The target is a bacterial type II secretion system protein E domain-containing protein from Gammaproteobacteria.

Target sequence: MILLGELRDSETIRGVNRGGDRALVMATLHTRGAAPAVERLIDVFPAEEKDQVRSQLAGSLCAVLAQKLLPARQGGRVALYELLVNTPAVANLIREGKVHQLPGVMQTGMQAGMLTFTQSFQQRVAAGAL

Starting nanobody, numbered sequentially along the chain: EVQLVESGGGVVQPGGSLRLSCAASGSTISDNLVAWYRQAPGKQRELVALITLGDGTFSADSVKGRFTISRVNAKDTVYLQMNSLRPEDTALYYCYMLAKVRGVWYAYWGQGTLVTVSS

Predicted structure:
Amino acid sequence: MILLGELRDSETIRGVNRGGDRALVMATLHTRGAAPAVERLIDVFPAEEKDQVRSQLAGSLCAVLAQKLLPARQGGRVALYELLVNTPAVANLIREGKVHQLPGVMQTGMQAGMLTFTQSFQQRVAAGAL
Amino acid sequence: EVQLVESGGGVVQPGGSLRLSCAASGSTISDNLVAWYRQAPGKQRELVALITLGDGTFSADSVKGRFTISRVNAKDTVYLQMNSLRPEDTALYYCYMLAKVRGVWYAYWGQGTLVTVSS
């Protein structure tokens, strides 16, 4: 909840402070994906605060859901989804400022419920929507 | 320790409705992210709907307007209301929960409940 209203574009962060130490960061309608959303969230803070923000985010993030809209084969729009889940591996990358390595972890993270735009695209093609 | 149990699957005609339920043991659903995934034969598992810790909900475009995810904290249960069912909705539906255990997020899956939409 601390970070709500810090972003001004198509990114939406929703947090819930239940039990005192939980926050959910969720970015919707973001065309660049989950890793850029995490990077932008950190980048809105002054340089001297970024290490603390990374540590706080690594401990409190639950998941990031990103959406991208593409033209459908039959007209209209089709949504693609990307889900980043804050597993220990993801939390360590965030804490260390290595958010550029998140796409690789998501690519192999289906067991943790992660989904990339590439995988979502493949699902839409298989369903005939793209 | 943490176990998710789905129920409510079955056979239904096109246009019909079903309500799936997901309950947890060894943890609580009320404070966690919960989602429904589905996997049709020969297809990859896909996200269907998701409910956040703050009760924000999302549905995949393929089911938007037809499926609604909800949580009833008093019953510690998450539901997937499926309306206007189509043959392409036929799949094994899995409950998924992302829960924080001793400061660390872990992903948990149910065994799935089968939904068949056919005449």

Every structure and outcome here is a computed prediction, with no measurement behind it.

## Trial 1: Asn32Ile, Leu98Tyr, Val104Leu

With Asn32Ile in CDR1 and Leu98Tyr and Val104Leu in CDR3, the starting design, our current lead, is predicted to remain the better binder. Ile32 gains packing on the target's Arg22 and Cys62. Tyr98 keeps Val85 but trades Cys62 for Asn86, including a backbone hydrogen bond, while Leu104 loses Pro88. The pose shifts, costing the binder's Tyr37, Leu53 and Lys100 contacts too, and these losses may outweigh the gains.

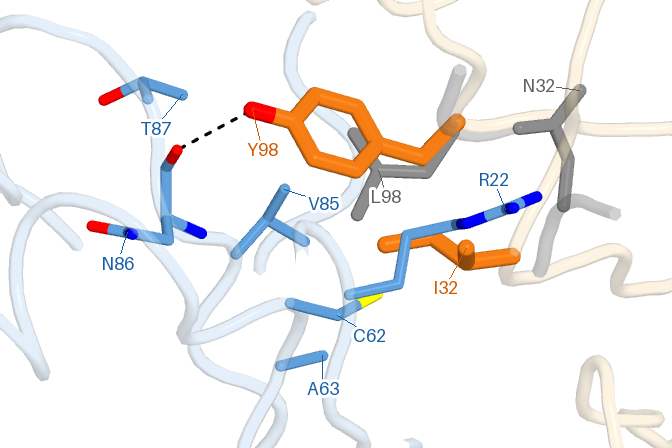
Leu98Tyr and Asn32Ile near Arg22, Cys62, Val85 and Asn86, with old side chains gray, new ones orange and target residues blue. The close-ups each come from a single predicted structure, whose polar contacts are dashed; the discussion ignores those that don't recur across predictions.

## Trial 2: Leu53Pro

The Leu53Pro variant is predicted to gain affinity. This CDR2 position moves from the target's Cys62 to Ile2 and Ala23. Proline's compact ring may fit that nonpolar patch better, or may steady the loop. Pro53 is carried forward.

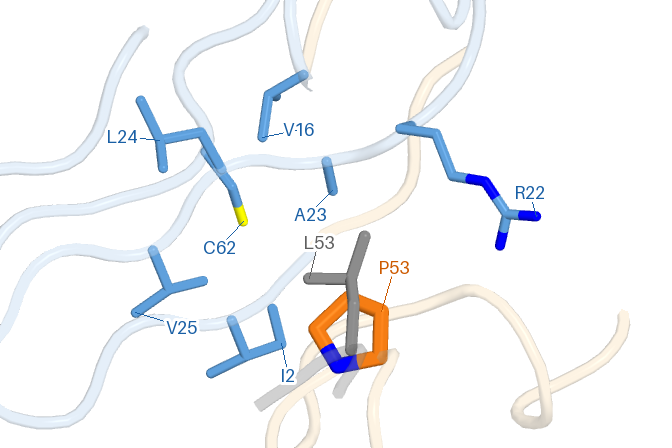
Leu53Pro with the target's Ile2, Ala23 and Cys62.

## Trial 3: Thr52Ser, Gly56Pro, Phe58Tyr

The complex bearing Thr52Ser, Gly56Pro and Phe58Tyr, all in CDR2, is predicted to be far looser, with no reliable pose. In the current lead, Thr52 rests on the target's Ile2 and Val25, Phe58 lies against Leu65 and Tyr81, and Gly56 makes no steady contact. Losing a methyl, adding a hydroxyl or constraining the backbone could each disturb this hydrophobic fit.

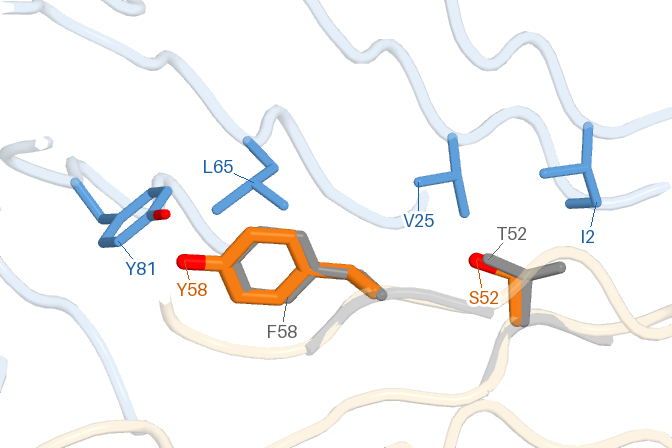
Phe58Tyr and Thr52Ser laid onto the earlier pose, beside the target's Ile2, Val25, Leu65 and Tyr81.

## Trial 4: Pro53Glu

Pro53Glu leaves the binder's predicted hold much looser, and no dependable pose emerges. Glutamate would put a charge where proline meets the target's Ile2 and Ala23, which cannot compensate it. The loop also loses proline's rigidity.

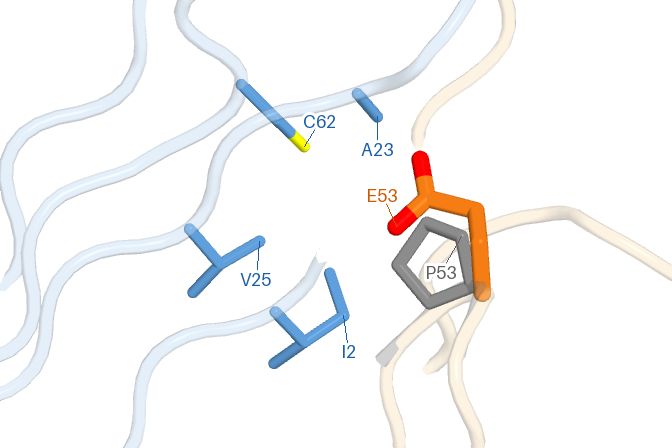
Pro53Glu laid onto the earlier pose, near the target's Ile2, Ala23 and Val25.

## Trial 5: Leu33Ile, Gly54Asn, Leu98Arg

If Leu33Ile, Gly54Asn and Leu98Arg go ahead, the current lead is expected to be by far the better binder. The variant cannot be placed with confidence. Both original leucines cover the target's Cys62, with Leu98 also reaching Val85, while Gly54 only grazes Ile2. A charged arginine in this hydrophobic cluster is a plausible cause, though it is not tested alone.

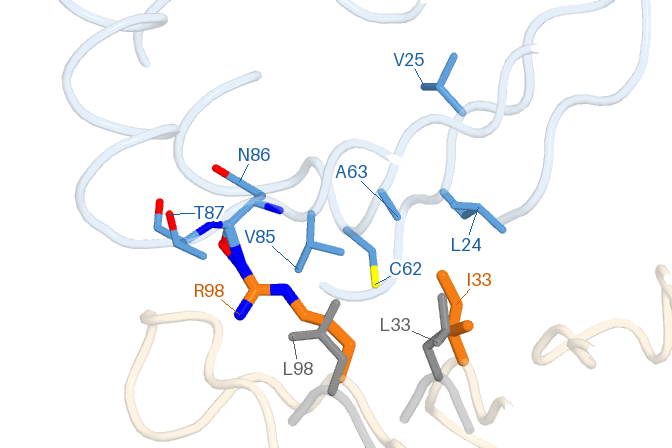
Leu98Arg and Leu33Ile around the target's Cys62 and Val85.

## Trial 6: Leu33Arg, Leu98Gly

The Leu33Arg and Leu98Gly variant is predicted to lose much of its affinity, and its pose is uncertain. One swap brings charge to the target's Cys62, and the other removes the side chain covering Cys62 and Val85. Together they probably dismantle the nonpolar contact that CDR1 and CDR3 share.

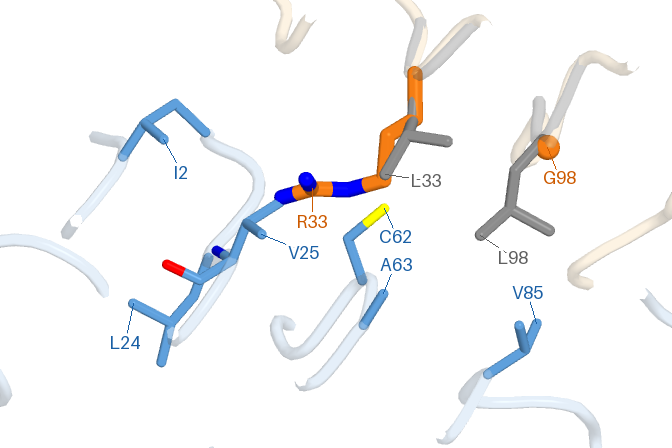
Leu33Arg and Leu98Gly laid onto the earlier pose, by the target's Cys62 and Val85.

## Trial 7: Lys100Arg, Trp105Asn

With Lys100Arg and Trp105Asn in CDR3, the modelled complex is likely tighter. Arg100 keeps lysine's hydrogen bond to the target's Gly59 backbone and adds a salt bridge with Asp21. Asn105 gives up tryptophan's packing on Ala23, Cys62 and Asn86 and its bond to the Leu61 backbone, bonding instead to the Asn86 backbone. Polar contacts seem able to replace bulk here, though neither swap can take sole credit. Both enter the current lead.

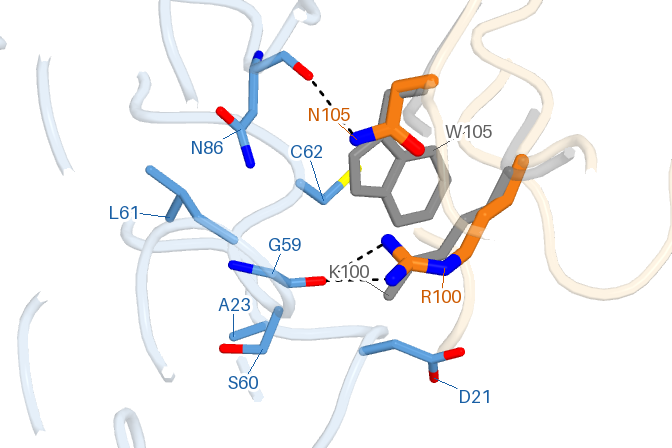
Trp105Asn and Lys100Arg among the target's Asp21, Gly59, Leu61, Cys62 and Asn86.

## Trial 8: Asn105Arg

Asn105Arg leaves the predicted hold about as it was. Arginine exchanges the bond to the target's Asn86 for bonds to the backbones of Asp21, Gly59, Ser60 and Leu61, and packs on Cys62. The cost of ordering and desolvating a long, charged side chain may cancel the extra bonds. Asn105 stays.

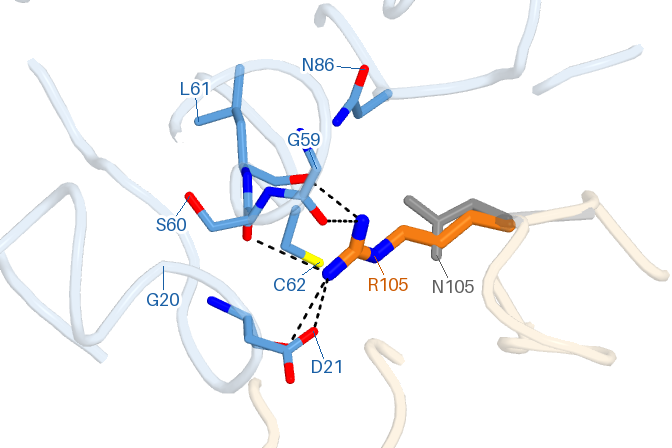
Asn105Arg with the target's Asp21, Gly59, Ser60, Leu61, Cys62 and Asn86.

## Trial 9: Arg100Asn

If Arg100Asn goes ahead, the current lead is expected to be roughly matched. Asparagine loses both the salt bridge to the target's Asp21 and the bond to Gly59, and merely brushes Arg22. The contacts do not explain this tolerance, but it suggests the salt bridge is dispensable. Arg100 stays.

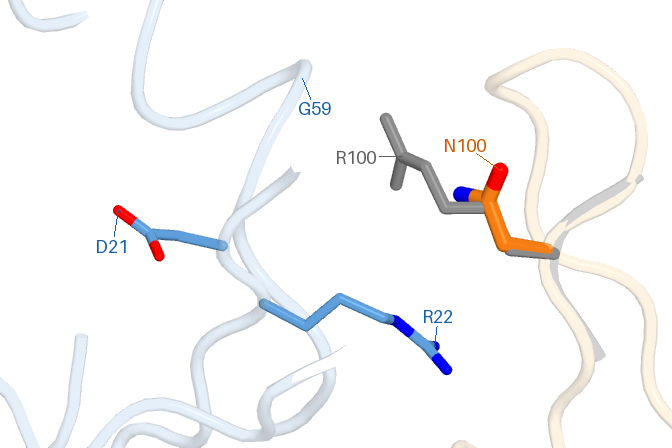
Arg100Asn near the target's Asp21, Arg22 and Gly59.

## Trial 10: Tyr96Asn

The Tyr96Asn variant is predicted to lose affinity sharply. At the base of CDR3, tyrosine lies against the target's Ala112 and Gly113 and hydrogen-bonds to the Ala112 backbone. Asparagine hardly reaches either, and new packing of the binder's Tyr106 on the target's Pro88 does not compensate. Such small target residues expose their backbone, which probably suits a flat ring tipped with a hydroxyl.

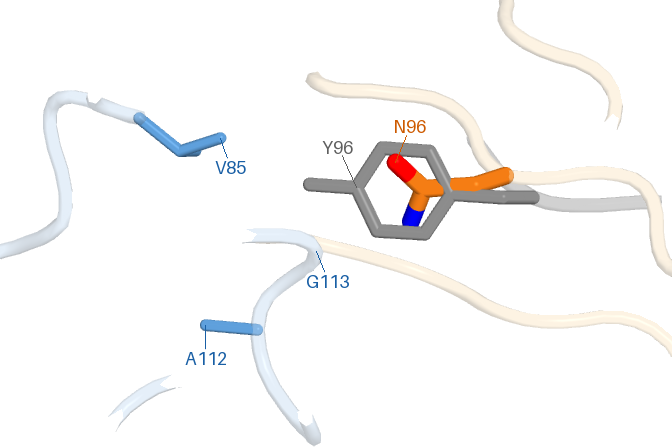
Tyr96Asn beside the target's Val85, Ala112 and Gly113.

## Trial 11: Tyr96Leu, Leu98Tyr

The complex carrying Tyr96Leu and Leu98Tyr is predicted to be far looser. Leu96, like asparagine, makes only marginal contact with the target's Ala112 and Gly113. Tyr98 keeps Val85, packs on Asn86 and bonds to the Asn86 and Thr87 backbones, but again leaves Cys62. Given trial 10, losing Tyr96 could account for much of the drop.

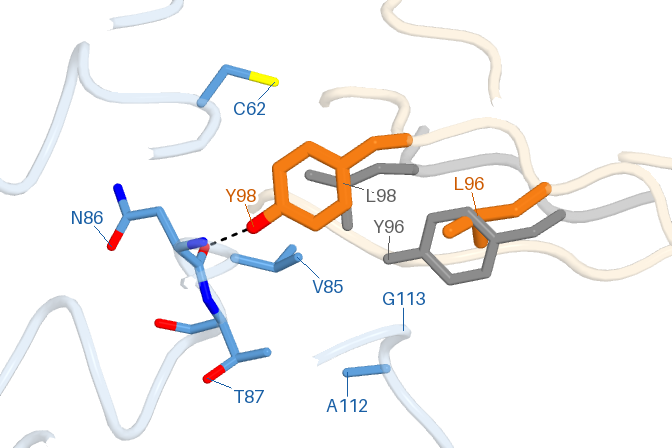
Leu98Tyr and Tyr96Leu with the target's Cys62, Val85, Asn86, Thr87, Ala112 and Gly113.

## Trial 12: Arg100Glu

Arg100Glu leaves the modelled hold far looser, without a trustworthy pose. Glutamate would face the target's Asp21 with a like charge and cannot donate arginine's bond to the Gly59 backbone. Since neutral asparagine is tolerated, repulsion is a likelier explanation than the missing salt bridge.

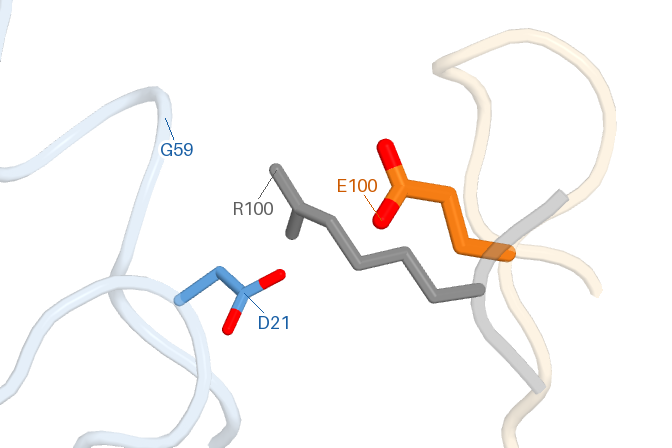
Arg100Glu laid onto the earlier pose, facing the target's Asp21 and Gly59.

## Trial 13: Ser59Lys, Asn105Leu

If Ser59Lys and Asn105Leu go ahead, the current lead is predicted to bind better than the variant. Binder position 59, in CDR2, only skims the target's Tyr81 with either side chain. Leu105 packs on Cys62 and Asn86 but loses the backbone hydrogen bond. That loss is the more visible explanation, although Lys59 may contribute.

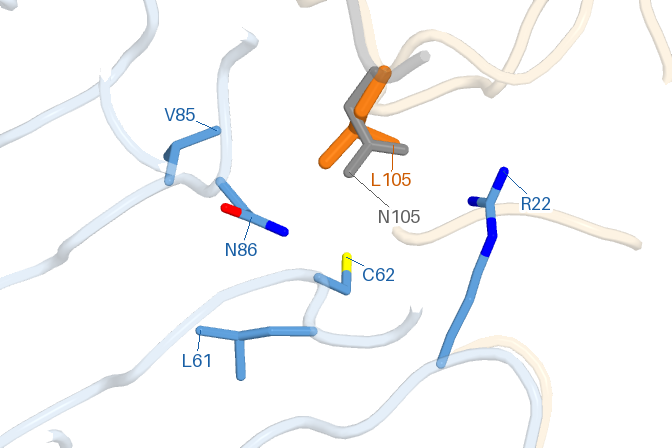
Asn105Leu next to the target's Leu61, Cys62 and Asn86.

## Trial 14: Pro53Tyr, Asn105Met

The Pro53Tyr and Asn105Met variant is expected to lose a great deal of affinity. In the current lead, Pro53 now sits against the target's Arg22 and Cys62, and tyrosine keeps only Arg22. Met105, like leucine, replaces the Asn86 bond with packing on Cys62 and Asn86. The binder's Arg100 gains a bond to the Leu61 backbone, apparently too little to offset bulk at 53, the lost donor at 105, or both.

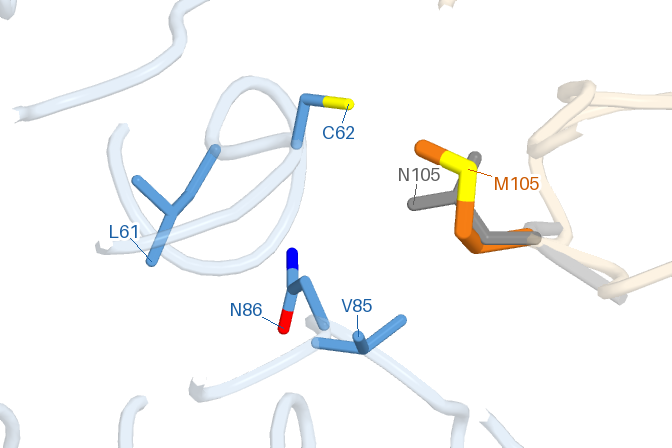
Asn105Met among the target's Leu61, Cys62, Val85 and Asn86.

## Trial 15: Asp31Gly

The complex with Asp31Gly is likely about as tight as the current lead's in the prediction. This CDR1 aspartate makes only glancing contact with the target's Arg22, and glycine makes no steady contact, so there seems little to lose. Asp31 stays.

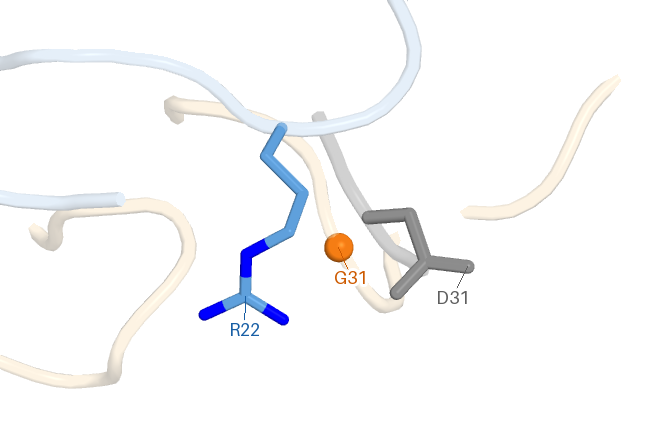
Asp31Gly near the target's Arg22.

## Trial 16: Asn32Gln, Gly103Glu, Ala107Pro

Asn32Gln, Gly103Glu and Ala107Pro leave the predicted hold tighter. Positions 32 and 103 previously had no steady contact. Gln32 now grazes the target's Arg18, while Glu103 packs on Gly59 and bonds through its backbone to Asp21, despite their like charges. Pro107 keeps alanine's packing on Ala112 and may stiffen CDR3.

Elsewhere, the binder's Asp31 gains a salt bridge with Arg18, and Arg100 adds packing on Ala23 and a bond to the Arg22 backbone, while Val104 leaves Pro88. The benefit may come from this wider resettling of the loops. All three swaps are carried forward.

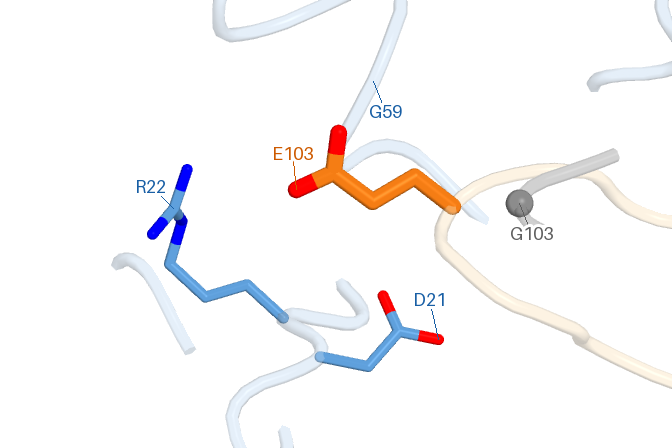
Gly103Glu with the target's Asp21, Arg22 and Gly59.

## Trial 17: Leu98Val, Arg100His, Arg102His

With Leu98Val, Arg100His and Arg102His, the current lead is predicted to remain the better binder. Val98 retains the target's Cys62 and Val85. His100 packs on Arg22 and bonds to the Asp21 backbone, but loses arginine's salt bridge and its bonds to Arg22, Gly59 and Leu61. His102 loses the backbone bond to Asp21. The binder's Asp31 also leaves Arg18, and Tyr37 stops packing on Gly113. The thinner polar network is a plausible cause, with no single swap isolated.

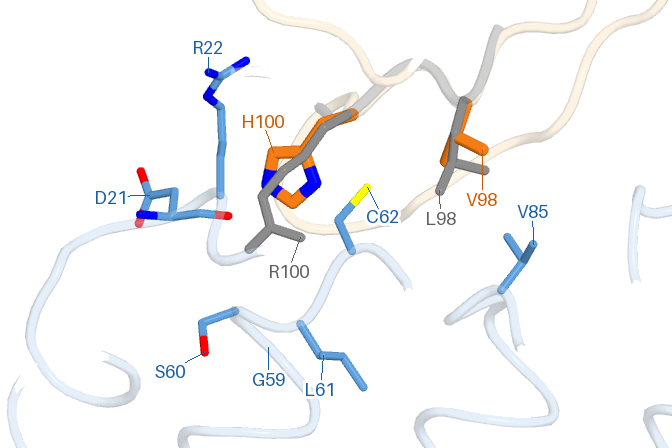
Arg100His and Leu98Val near the target's Asp21, Arg22, Gly59, Cys62 and Val85.

## The final design

The best design comes from trial 16 and carries Asn32Gln, Leu53Pro, Lys100Arg, Gly103Glu, Trp105Asn and Ala107Pro. It is predicted to bind far better than the start, with a confidently modelled interface.

Final sequence: EVQLVESGGGVVQPGGSLRLSCAASGSTISDQLVAWYRQAPGKQRELVALITPGDGTFSADSVKGRFTISRVNAKDTVYLQMNSLRPEDTALYYCYMLARVREVNYPYWGQGTLVTVSS

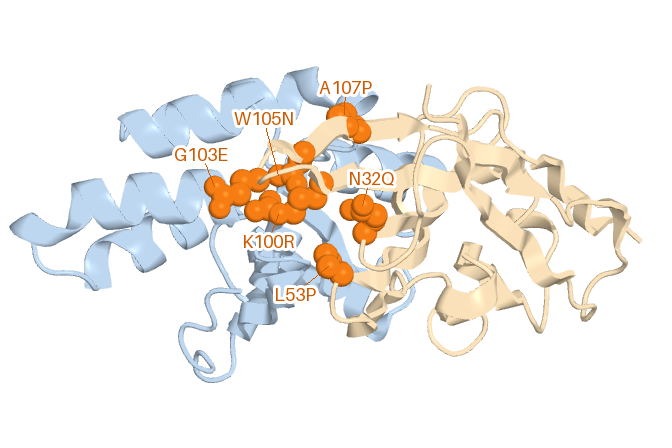
The whole final complex, with the target pale blue, the binder pale orange and side chains that differ from the start as orange spheres.

## What this target wants

The predictions favor a nonpolar center, with the binder's Leu33 and Leu98 covering the target's Cys62 and Leu98 reaching Val85. Every variant altering these leucines fares worse, though always with multiple swaps. Tyr96 has more direct support: its ring and hydroxyl suit Ala112 and Gly113, and neither shorter replacement makes comparable contact. Framework residues Tyr37 and Trp109 flank it, bonding to the target's Gly113 and Gln111 backbones.

In CDR2, the predictions favor compact Pro53, which ends up on the target's Val16, alongside Thr52 on Val25 and Phe58 on Leu65 and Tyr81. In CDR3, they favor hydrogen-bond donors facing exposed target backbone: arginine or asparagine serves at 105, and at 100 arginine bonds widely, although asparagine matches it when tested. At the edges, the binder's Asp31 and Glu46 pair with Arg18 and Arg124, with unproven benefit.

The clearest things to avoid are glutamate at 53 or 100 and a shorter side chain at 96. Evidence from combined swaps also argues against charge or a cavity beside the target's Cys62, a bulky ring at 53, and leucine or methionine at 105.